Student: The binder, a nanobody, covers a stretch of β-sheet and a neighboring helix on its target, the small ubiquitin-related modifier from Dendrobium.

Target sequence: MASTSSKQDKGKSKKRKGEEIISLKVKSKDGEGEEIIYRVNATSKINELKKDYSNYQSFPINSIDFFFNGREIRDEDTPEQLKMKDGDEIEALIQ

Starting binder: QVQLQESGGGLVQAGGSLRLSCTTSGRTFSIDYMSWFRQAPGEEREFVGAISWSGDSTDYADSVKGRFTISRDNAKNTFYLQMNSLKTEDTAVYYCAAARLMASPRIIAYPYWGQGTQVTVSS

Here is the predicted structure of the unmutated complex.
């Protein structure tokens, strides 16, 4: 059925957990590593951003710690778990 | 190694329209999306909208949906932001950004930015 506009609209507009996209800024505090903005699902592991950031900046991943509001971000943390909002900033500390 | 150049900014009255352009050059093979961001004085840079490199899909921030449209020149490395029904709250420096999709699902990185173009909406 070429779904009725009302039913199709309702079904397609319903969001599932993990479909929310937010923008997070990663910037280095210690060096002059470049700032990268990531748009991510709120349920994605933030460690995936660390992998990309380390690769793009040519830093070893084990030399980088991510912080949000002064708290160290752990490997399994997600934006949803840390209650991050669109536009929030992650600080990268390179040892 | 992507270079981005915005143009088309200026002064416009509330209720008016303005079209911004973003021209890309350099090595574009790694670009998956082109996006527009804006930044008002003293505020964080805000996502406005994005278009896939192919032009097949778009996404917009709620604050501009229905008023702003992103499009691509079919033959070209030029992307546009058409802004209609402008409000004083739309006053900002507008940036285009080139984005890379990551292998991880639905993560988009923005390592490339233009210099920005000022849009001022007067009442």
């Amino acid at each position: 059925m070429a779904s009725t506009s009302s039913k199709q609209d309702k079904g397609k507009s319903k969001k599932r957990k993990g479909e929310e996209i937010i923008s997070l800024k990663v910037k280095s505090k210690d060096g002059e590593g470049e700032e990268i903005i990531y748009r991510v699902n709120a349920t994605s592991k933030i460690n995936e951003l660390k992998k990309d950031y380390s690769n793009y900046q040519s830093f070893p991943i084990n030399s980088i710690d991510f912080f949000f509001n002064g708290r160290e971000i752990r490997d399994e943390d997600t934006p949803e778990q840390l209650k991050m909002k669109d536009g929030d900033e992650i600080e990268a500390l390179i040892q | 190694q992507v270079q981005l150049q915005e143009s088309g900014g200026g002064l416009v009255q509330a209720g008016g329209s303005l079209r911004l352009s973003c021209t890309t050059s350099g090595r574009t093979f790694s670009i998956d999306y082109m996006s527009w961001f804006r930044q008002a004085p003293g505020e964080e840079r805000e996502f406005v909208g994005a278009i896939s490199w192919s032009g097949d899909s778009t996404d917009y921030a709620d604050s501009v949906k229905g008023r702003f449209t992103i499009s691509r020149d079919n033959a070209k490395n030029t992307f546009y932001l058409q802004m209609n029904s402008l409000k004083t709250e739309d006053t900002a420096v507008y940036y285009c950004a080139a984005a890379r999709l990551m292998a991880s699902p639905r993560i988009i990185a923005y390592p490339y930015w233009g210099q920005g173009t000022q849009v001022t909406v007067s009442s």

How do they meet?

Tutor: Mostly through the binder's CDR3 loop, which forms backbone hydrogen bonds with target Ile37 and Arg39 and reaches the helix carrying Glu48, Leu49, Asp52 and Tyr56. Numbering is sequential along each chain, with no antibody scheme. Every structure and outcome here is computed, and none is measured.

Student: The first trial makes the binder substitutions Arg106→Leu and Ala109→Leu. Arg106 only grazes the target, while Ala109 rests on target Tyr38. How does the variant's affinity compare with that of the start?

Tutor: It is predicted to fall short, so the start remains our working design. No reliable binding arrangement emerges. Leucine may be too large for the space beside Tyr38, though either substitution could be responsible.

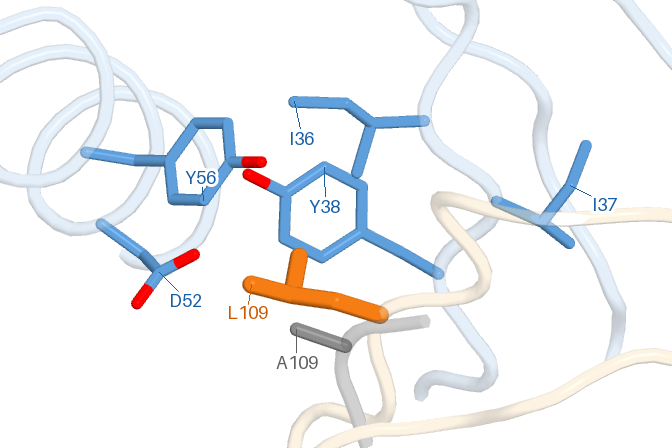
Ala109→Leu is shown near target Tyr38, with the old side chain gray, the new one orange and target residues blue. Dashes in these pictures mark polar contacts in a single prediction; the text goes by what most predictions agree on, which may be fewer bonds.

Student: How do Ile108→Leu and Tyr112→Val change binding? Ile108 lies against target Arg39 and hydrogen-bonds to its backbone, and Tyr112 brushes target Tyr56.

Tutor: They boost predicted binding greatly, and both enter the working design. Leu108 keeps the backbone bond without the packing, and Val112 has no lasting contact. The binder shifts, bringing its framework Glu44 against target Gly87 and its Ile107 off target Glu48. The loop may sit more comfortably, but the contacts do not clearly explain the gain.

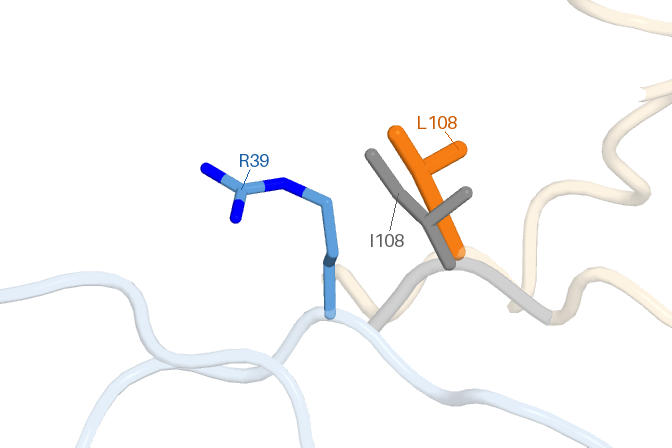
Ile108→Leu is shown beside target Arg39.

Student: Met102 leans on target Asp52, while Ala103 has no steady partner. Will Met102→Gly with Ala103→Gly let the binder engage more strongly?

Tutor: No, less strongly, by prediction. The binder moves, Gly102 only skims target Glu48 and Asp52, and binder Pro111 loses contact with target Ile36. Adjacent glycines probably loosen the loop, besides removing methionine's packing surface.

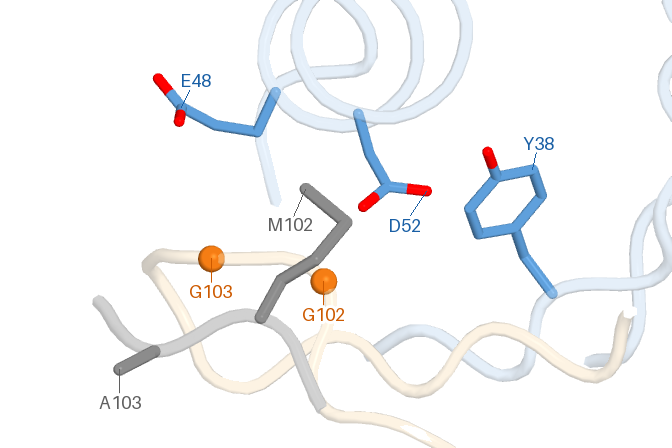
Met102→Gly and Ala103→Gly are shown with target Tyr38, Glu48 and Asp52.

Student: Pro105 sits against target Ser44 and Glu48, and Ala109 against target Tyr38. Where does Pro105→Ser with Ala109→Trp land relative to the working design?

Tutor: Far below it in predicted binding, with no dependable pose. Tryptophan could crowd Tyr38, and serine lacks the ring that may hold the loop's turn in shape.

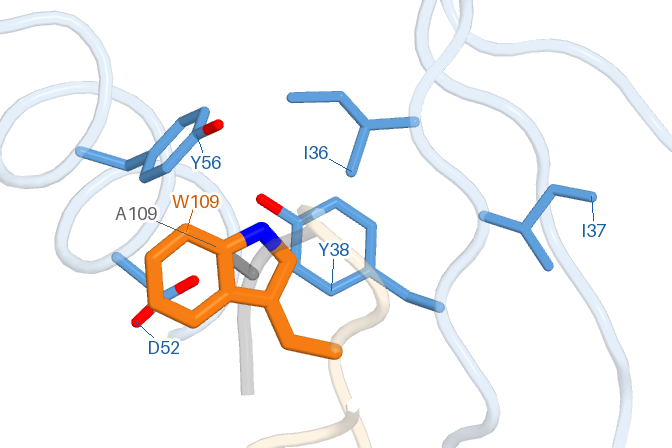
Ala109→Trp is shown near target Ile36, Tyr38 and Tyr56.

Student: Arg100 forms a salt bridge with target Asp52, and Leu108 bonds to the backbone of target Arg39. How does Arg100→His with Leu108→Ala compare in affinity?

Tutor: It is expected to fall far short of the working design, and its placement is uncertain. Histidine is shorter than arginine and mostly neutral, so it probably cannot sustain the salt bridge. The alanine's share is unknown.

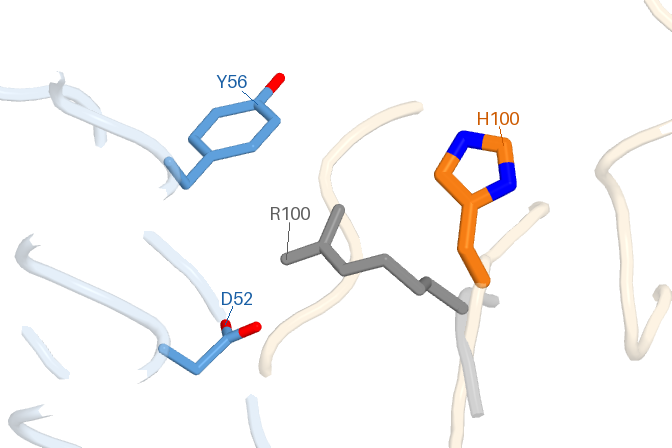
Arg100→His is shown near target Asp52 and Tyr56, with the variant laid onto the earlier design's pose.

Student: What do Ile107→Phe and Ala109→Leu do to binding? Both original residues touch target Tyr38, and Ile107 also meets target Val40 and Leu49.

Tutor: They erode predicted binding severely, leaving no trustworthy pose. This patch between strand and helix is hydrophobic, but it may lack room for two enlarged side chains.

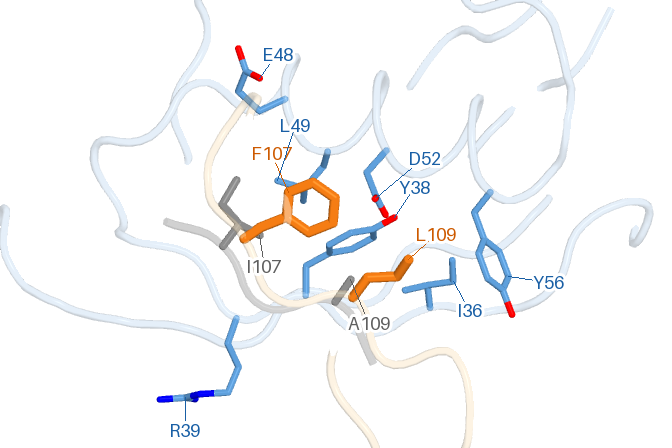
Ile107→Phe and Ala109→Leu are overlaid on the earlier design's pose near target Tyr38 and Leu49.

Student: Will Met102→Gly with Ala103→Pro strengthen engagement? Of the original pair, only Met102 has a steady contact, with target Asp52.

Tutor: No, the computed binding is far weaker. Pro103 now meets Asp52, which Gly102 hardly reaches, and binder Pro105 leaves target Ser44 and Glu48. The loss exceeds that of the double glycine variant, suggesting that proline at 103 bends this loop unfavorably.

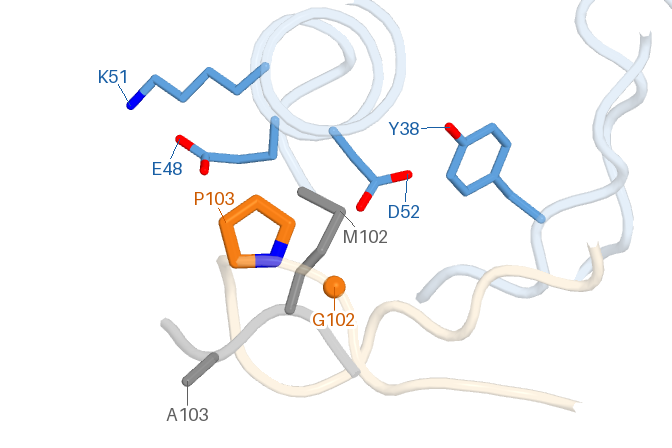
Met102→Gly and Ala103→Pro are shown near target Glu48, Lys51 and Asp52.

Student: Where does Arg100→Lys with Ala109→Gly land? These positions supply the salt bridge to target Asp52 and a contact with target Tyr38.

Tutor: Far below the working design, and the prediction settles on no clear arrangement. Lysine keeps the charge but lacks arginine's reach and forked hydrogen-bonding tip. Glycine removes a methyl group that may fit snugly against Tyr38. Either could matter.

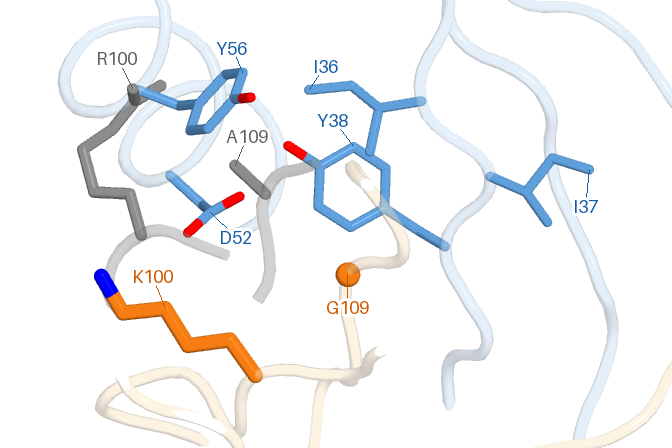
Arg100→Lys and Ala109→Gly are shown near target Tyr38, Asp52 and Tyr56.

Student: Met102 rests on target Asp52, and Pro111 on target Ile36 and Tyr56. How does Met102→Leu with Pro111→Thr compare in affinity?

Tutor: It is predicted to outperform the working design by a wide margin, and both substitutions are carried forward. The partners are unchanged, so contacts alone do not explain it. Leucine may pack with less flexibility to lose than methionine, and threonine suits an extended backbone, but neither can be credited separately.

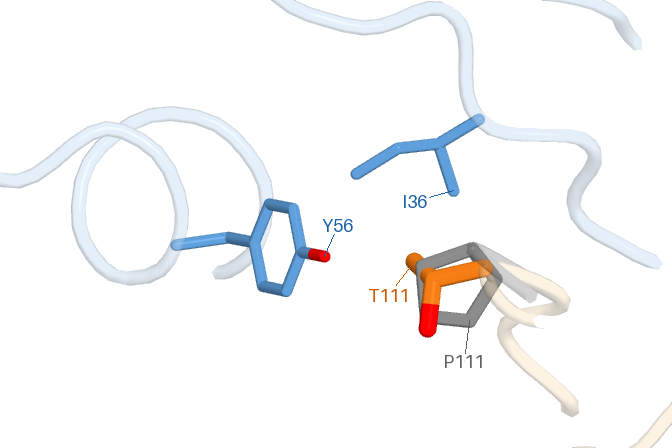
Pro111→Thr is shown with target Ile36 and Tyr56.

Student: How do Ala109→Ile and Tyr110→Met change binding? Ala109 touches target Tyr38, while Tyr110 lies across target Ile37 and Arg39 and shares a backbone bond with Ile37.

Tutor: They erode it sharply in the prediction. Met110 retains those contacts, and Ile109 adds target Ile36, which binder Thr111 loses. The branched isoleucine may displace that neighbor, and methionine may be a poor replacement for a flat ring.

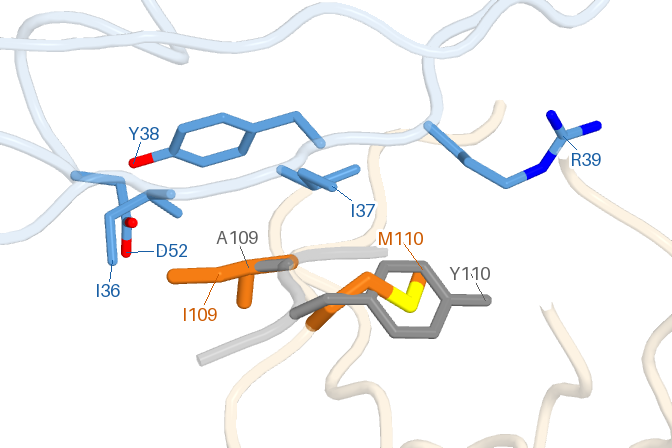
Ala109→Ile and Tyr110→Met are shown along target Ile36, Ile37, Tyr38 and Arg39.

Student: Ile107 nestles among target Tyr38, Val40 and Leu49, and Leu108 bonds to target Arg39. Will Ile107→Trp with Leu108→Gln engage more strongly?

Tutor: No, less strongly, as modelled. Gln108 preserves the backbone bond. Trp107 keeps Val40 and Leu49 but trades Tyr38 for target Ser44 and Glu48, while binder Leu102 picks up Tyr38. The large ring seems to spill from the hydrophobic patch onto its polar rim.

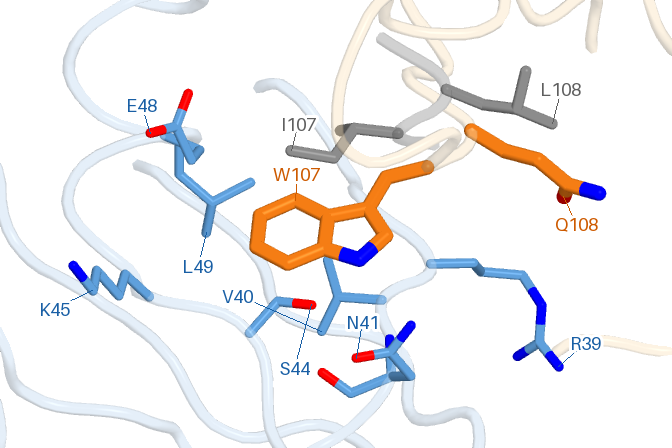
Ile107→Trp and Leu108→Gln are shown near target Arg39, Val40, Ser44, Glu48 and Leu49.

Student: Leu102 touches target Asp52, and Pro105 touches target Glu48. Where does Leu102→Arg with Pro105→Ser land?

Tutor: Far below the working design in predicted affinity. Arg102 gains a salt bridge to Asp52, but Ser105 makes no lasting contact. Binder Arg100 already pairs with that aspartate in the working design, so a second charge may add too little to offset losing the proline.

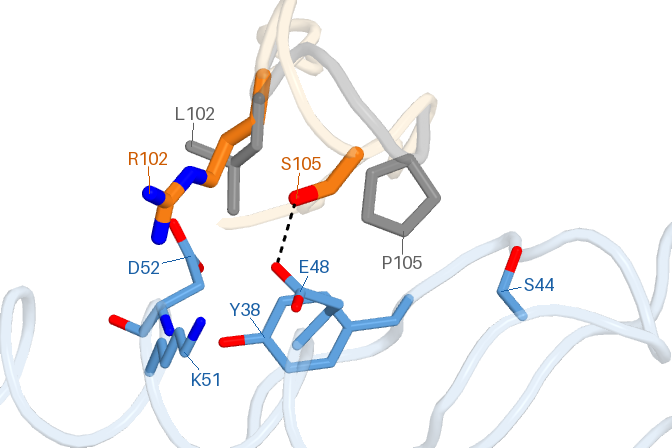
Leu102→Arg and Pro105→Ser are shown near target Ser44, Glu48 and Asp52.

Student: How does Arg100→Pro with Pro105→Ala compare? The old residues bridge to target Asp52 and rest on target Glu48, respectively.

Tutor: Its computed affinity falls far short. Neither new residue holds a target contact, the binder shifts, and its Tyr110 stops packing against target Ile37. Losing two holds on the helix, with a proline relocated, probably reshapes the loop.

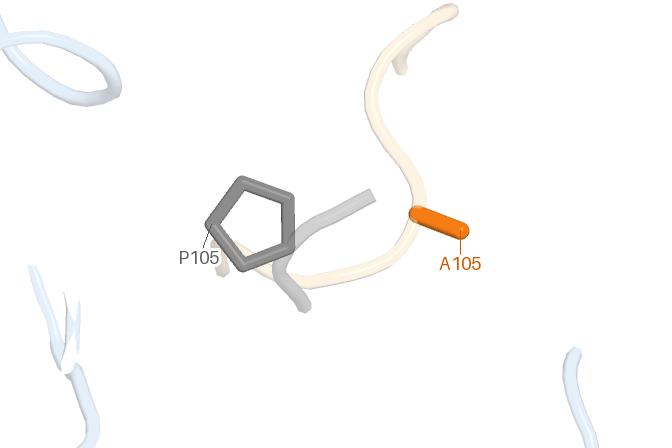
Pro105→Ala is shown with the old binder laid onto the new pose and no target residue close enough to draw.

Student: What happens to binding with Ile107→Glu and Tyr110→Asp? Ile107 covers target Tyr38, Val40 and Leu49, and Tyr110 covers target Ile37 and Arg39.

Tutor: It is predicted to erode badly, and no convincing pose is found. Burying acids against hydrophobic side chains is probably costly, and target Glu48 and Asp52 may repel the added negative charge.

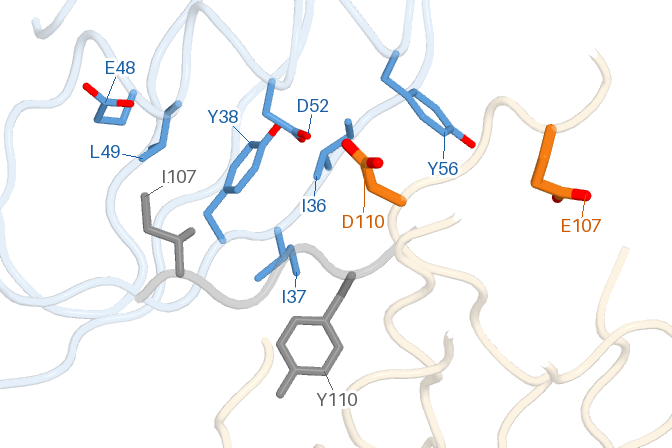
Ile107→Glu and Tyr110→Asp are overlaid on the earlier design's pose near target Ile37, Tyr38, Glu48 and Leu49.

Student: Leu102 lies against target Asp52, while Ser104 has no steady partner in the working design. Will Leu102→Gly with Ser104→Asn tighten binding?

Tutor: No, it is expected to weaken. Asn104 and binder Ile107 reach target Glu48, but binder Pro105 loses it, and Gly102 scarcely meets Asp52. As in the other glycine trials at 102, the missing side chain is a plausible cost.

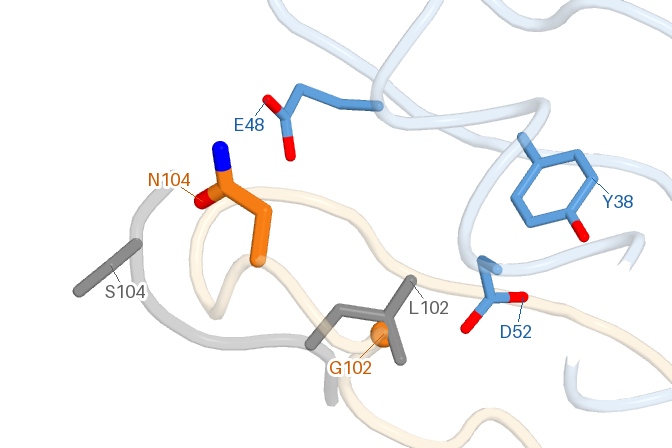
Leu102→Gly and Ser104→Asn are shown with target Tyr38, Glu48 and Asp52.

Student: Tyr110 spans target Ile37 and Arg39, and Thr111 spans target Ile36 and Tyr56. Where does Tyr110→Val with Thr111→Ala land?

Tutor: Below the working design, by prediction. Val110 keeps its packing and backbone bond with Ile37 but loses Arg39, and Ala111 keeps only Tyr56. Although binder Leu108 now leans on Arg39, the smaller side chains probably cover too little of the strand.

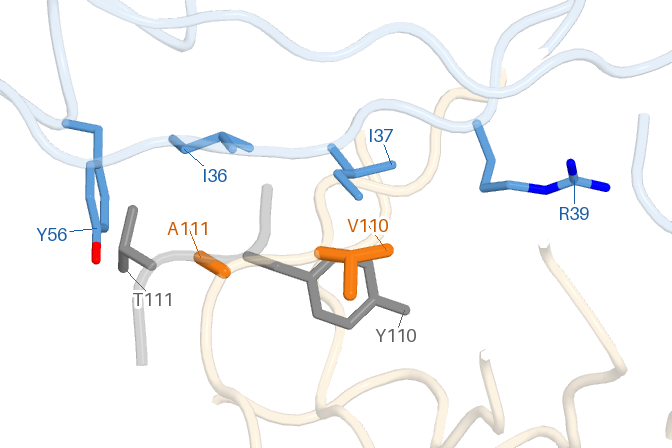
Tyr110→Val and Thr111→Ala are shown with target Ile36, Ile37, Arg39 and Tyr56.

Student: Arg100 and Leu102 both meet target Asp52, by salt bridge and by packing. How does Arg100→Lys with Leu102→Arg compare in affinity?

Tutor: It is predicted to fall short. Lys100 has no stable contact, and Arg102 touches Asp52 without forming a salt bridge. Pairing with this aspartate appears to depend on geometry as well as charge.

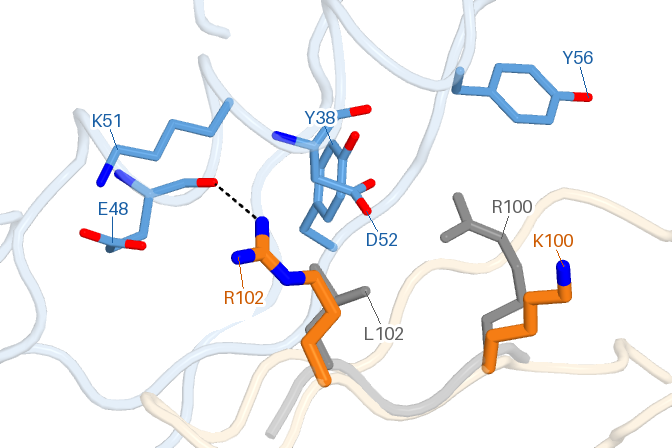
Arg100→Lys and Leu102→Arg are shown near target Tyr38, Asp52 and Tyr56.

Student: Which design is best overall?

Tutor: The one carrying Met102→Leu, Ile108→Leu, Pro111→Thr and Tyr112→Val. It is predicted to bind far better than the start, with a confidently modelled interface.

Final binder: QVQLQESGGGLVQAGGSLRLSCTTSGRTFSIDYMSWFRQAPGEEREFVGAISWSGDSTDYADSVKGRFTISRDNAKNTFYLQMNSLKTEDTAVYYCAAARLLASPRILAYTVWGQGTQVTVSS

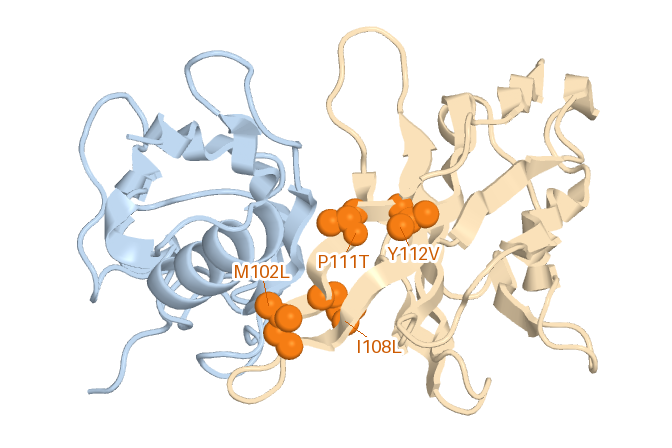
The whole final complex is shown with the target pale blue, the binder pale orange and side chains that differ from the start as orange spheres.

Student: What does this target want from a binder?

Tutor: The predictions favor a CDR3 whose positions 108 and 110 pair with the backbone of target Arg39 and Ile37. Around that pairing, they prefer isoleucine at 107 for the hydrophobic patch, a small alanine at 109 against target Tyr38, a broad tyrosine at 110, and threonine at 111 against target Ile36 and Tyr56. Leu108 and Val112 are favored as a pair.

Along the helix, they favor binder Arg100 bridging to target Asp52, Leu102 packing beside it, and Pro105 against target Glu48. The framework adds Glu44 paired with target Lys25, though near the like-charged target Glu89, plus Phe47 on target Arg39 and Trp113 on target Ile37.

Because substitutions come in pairs, these individual preferences are inferences. They argue against extra bulk at 107 or 109, acids at 107 and 110, glycine or arginine at 102, and replacing Arg100, Pro105 or Tyr110.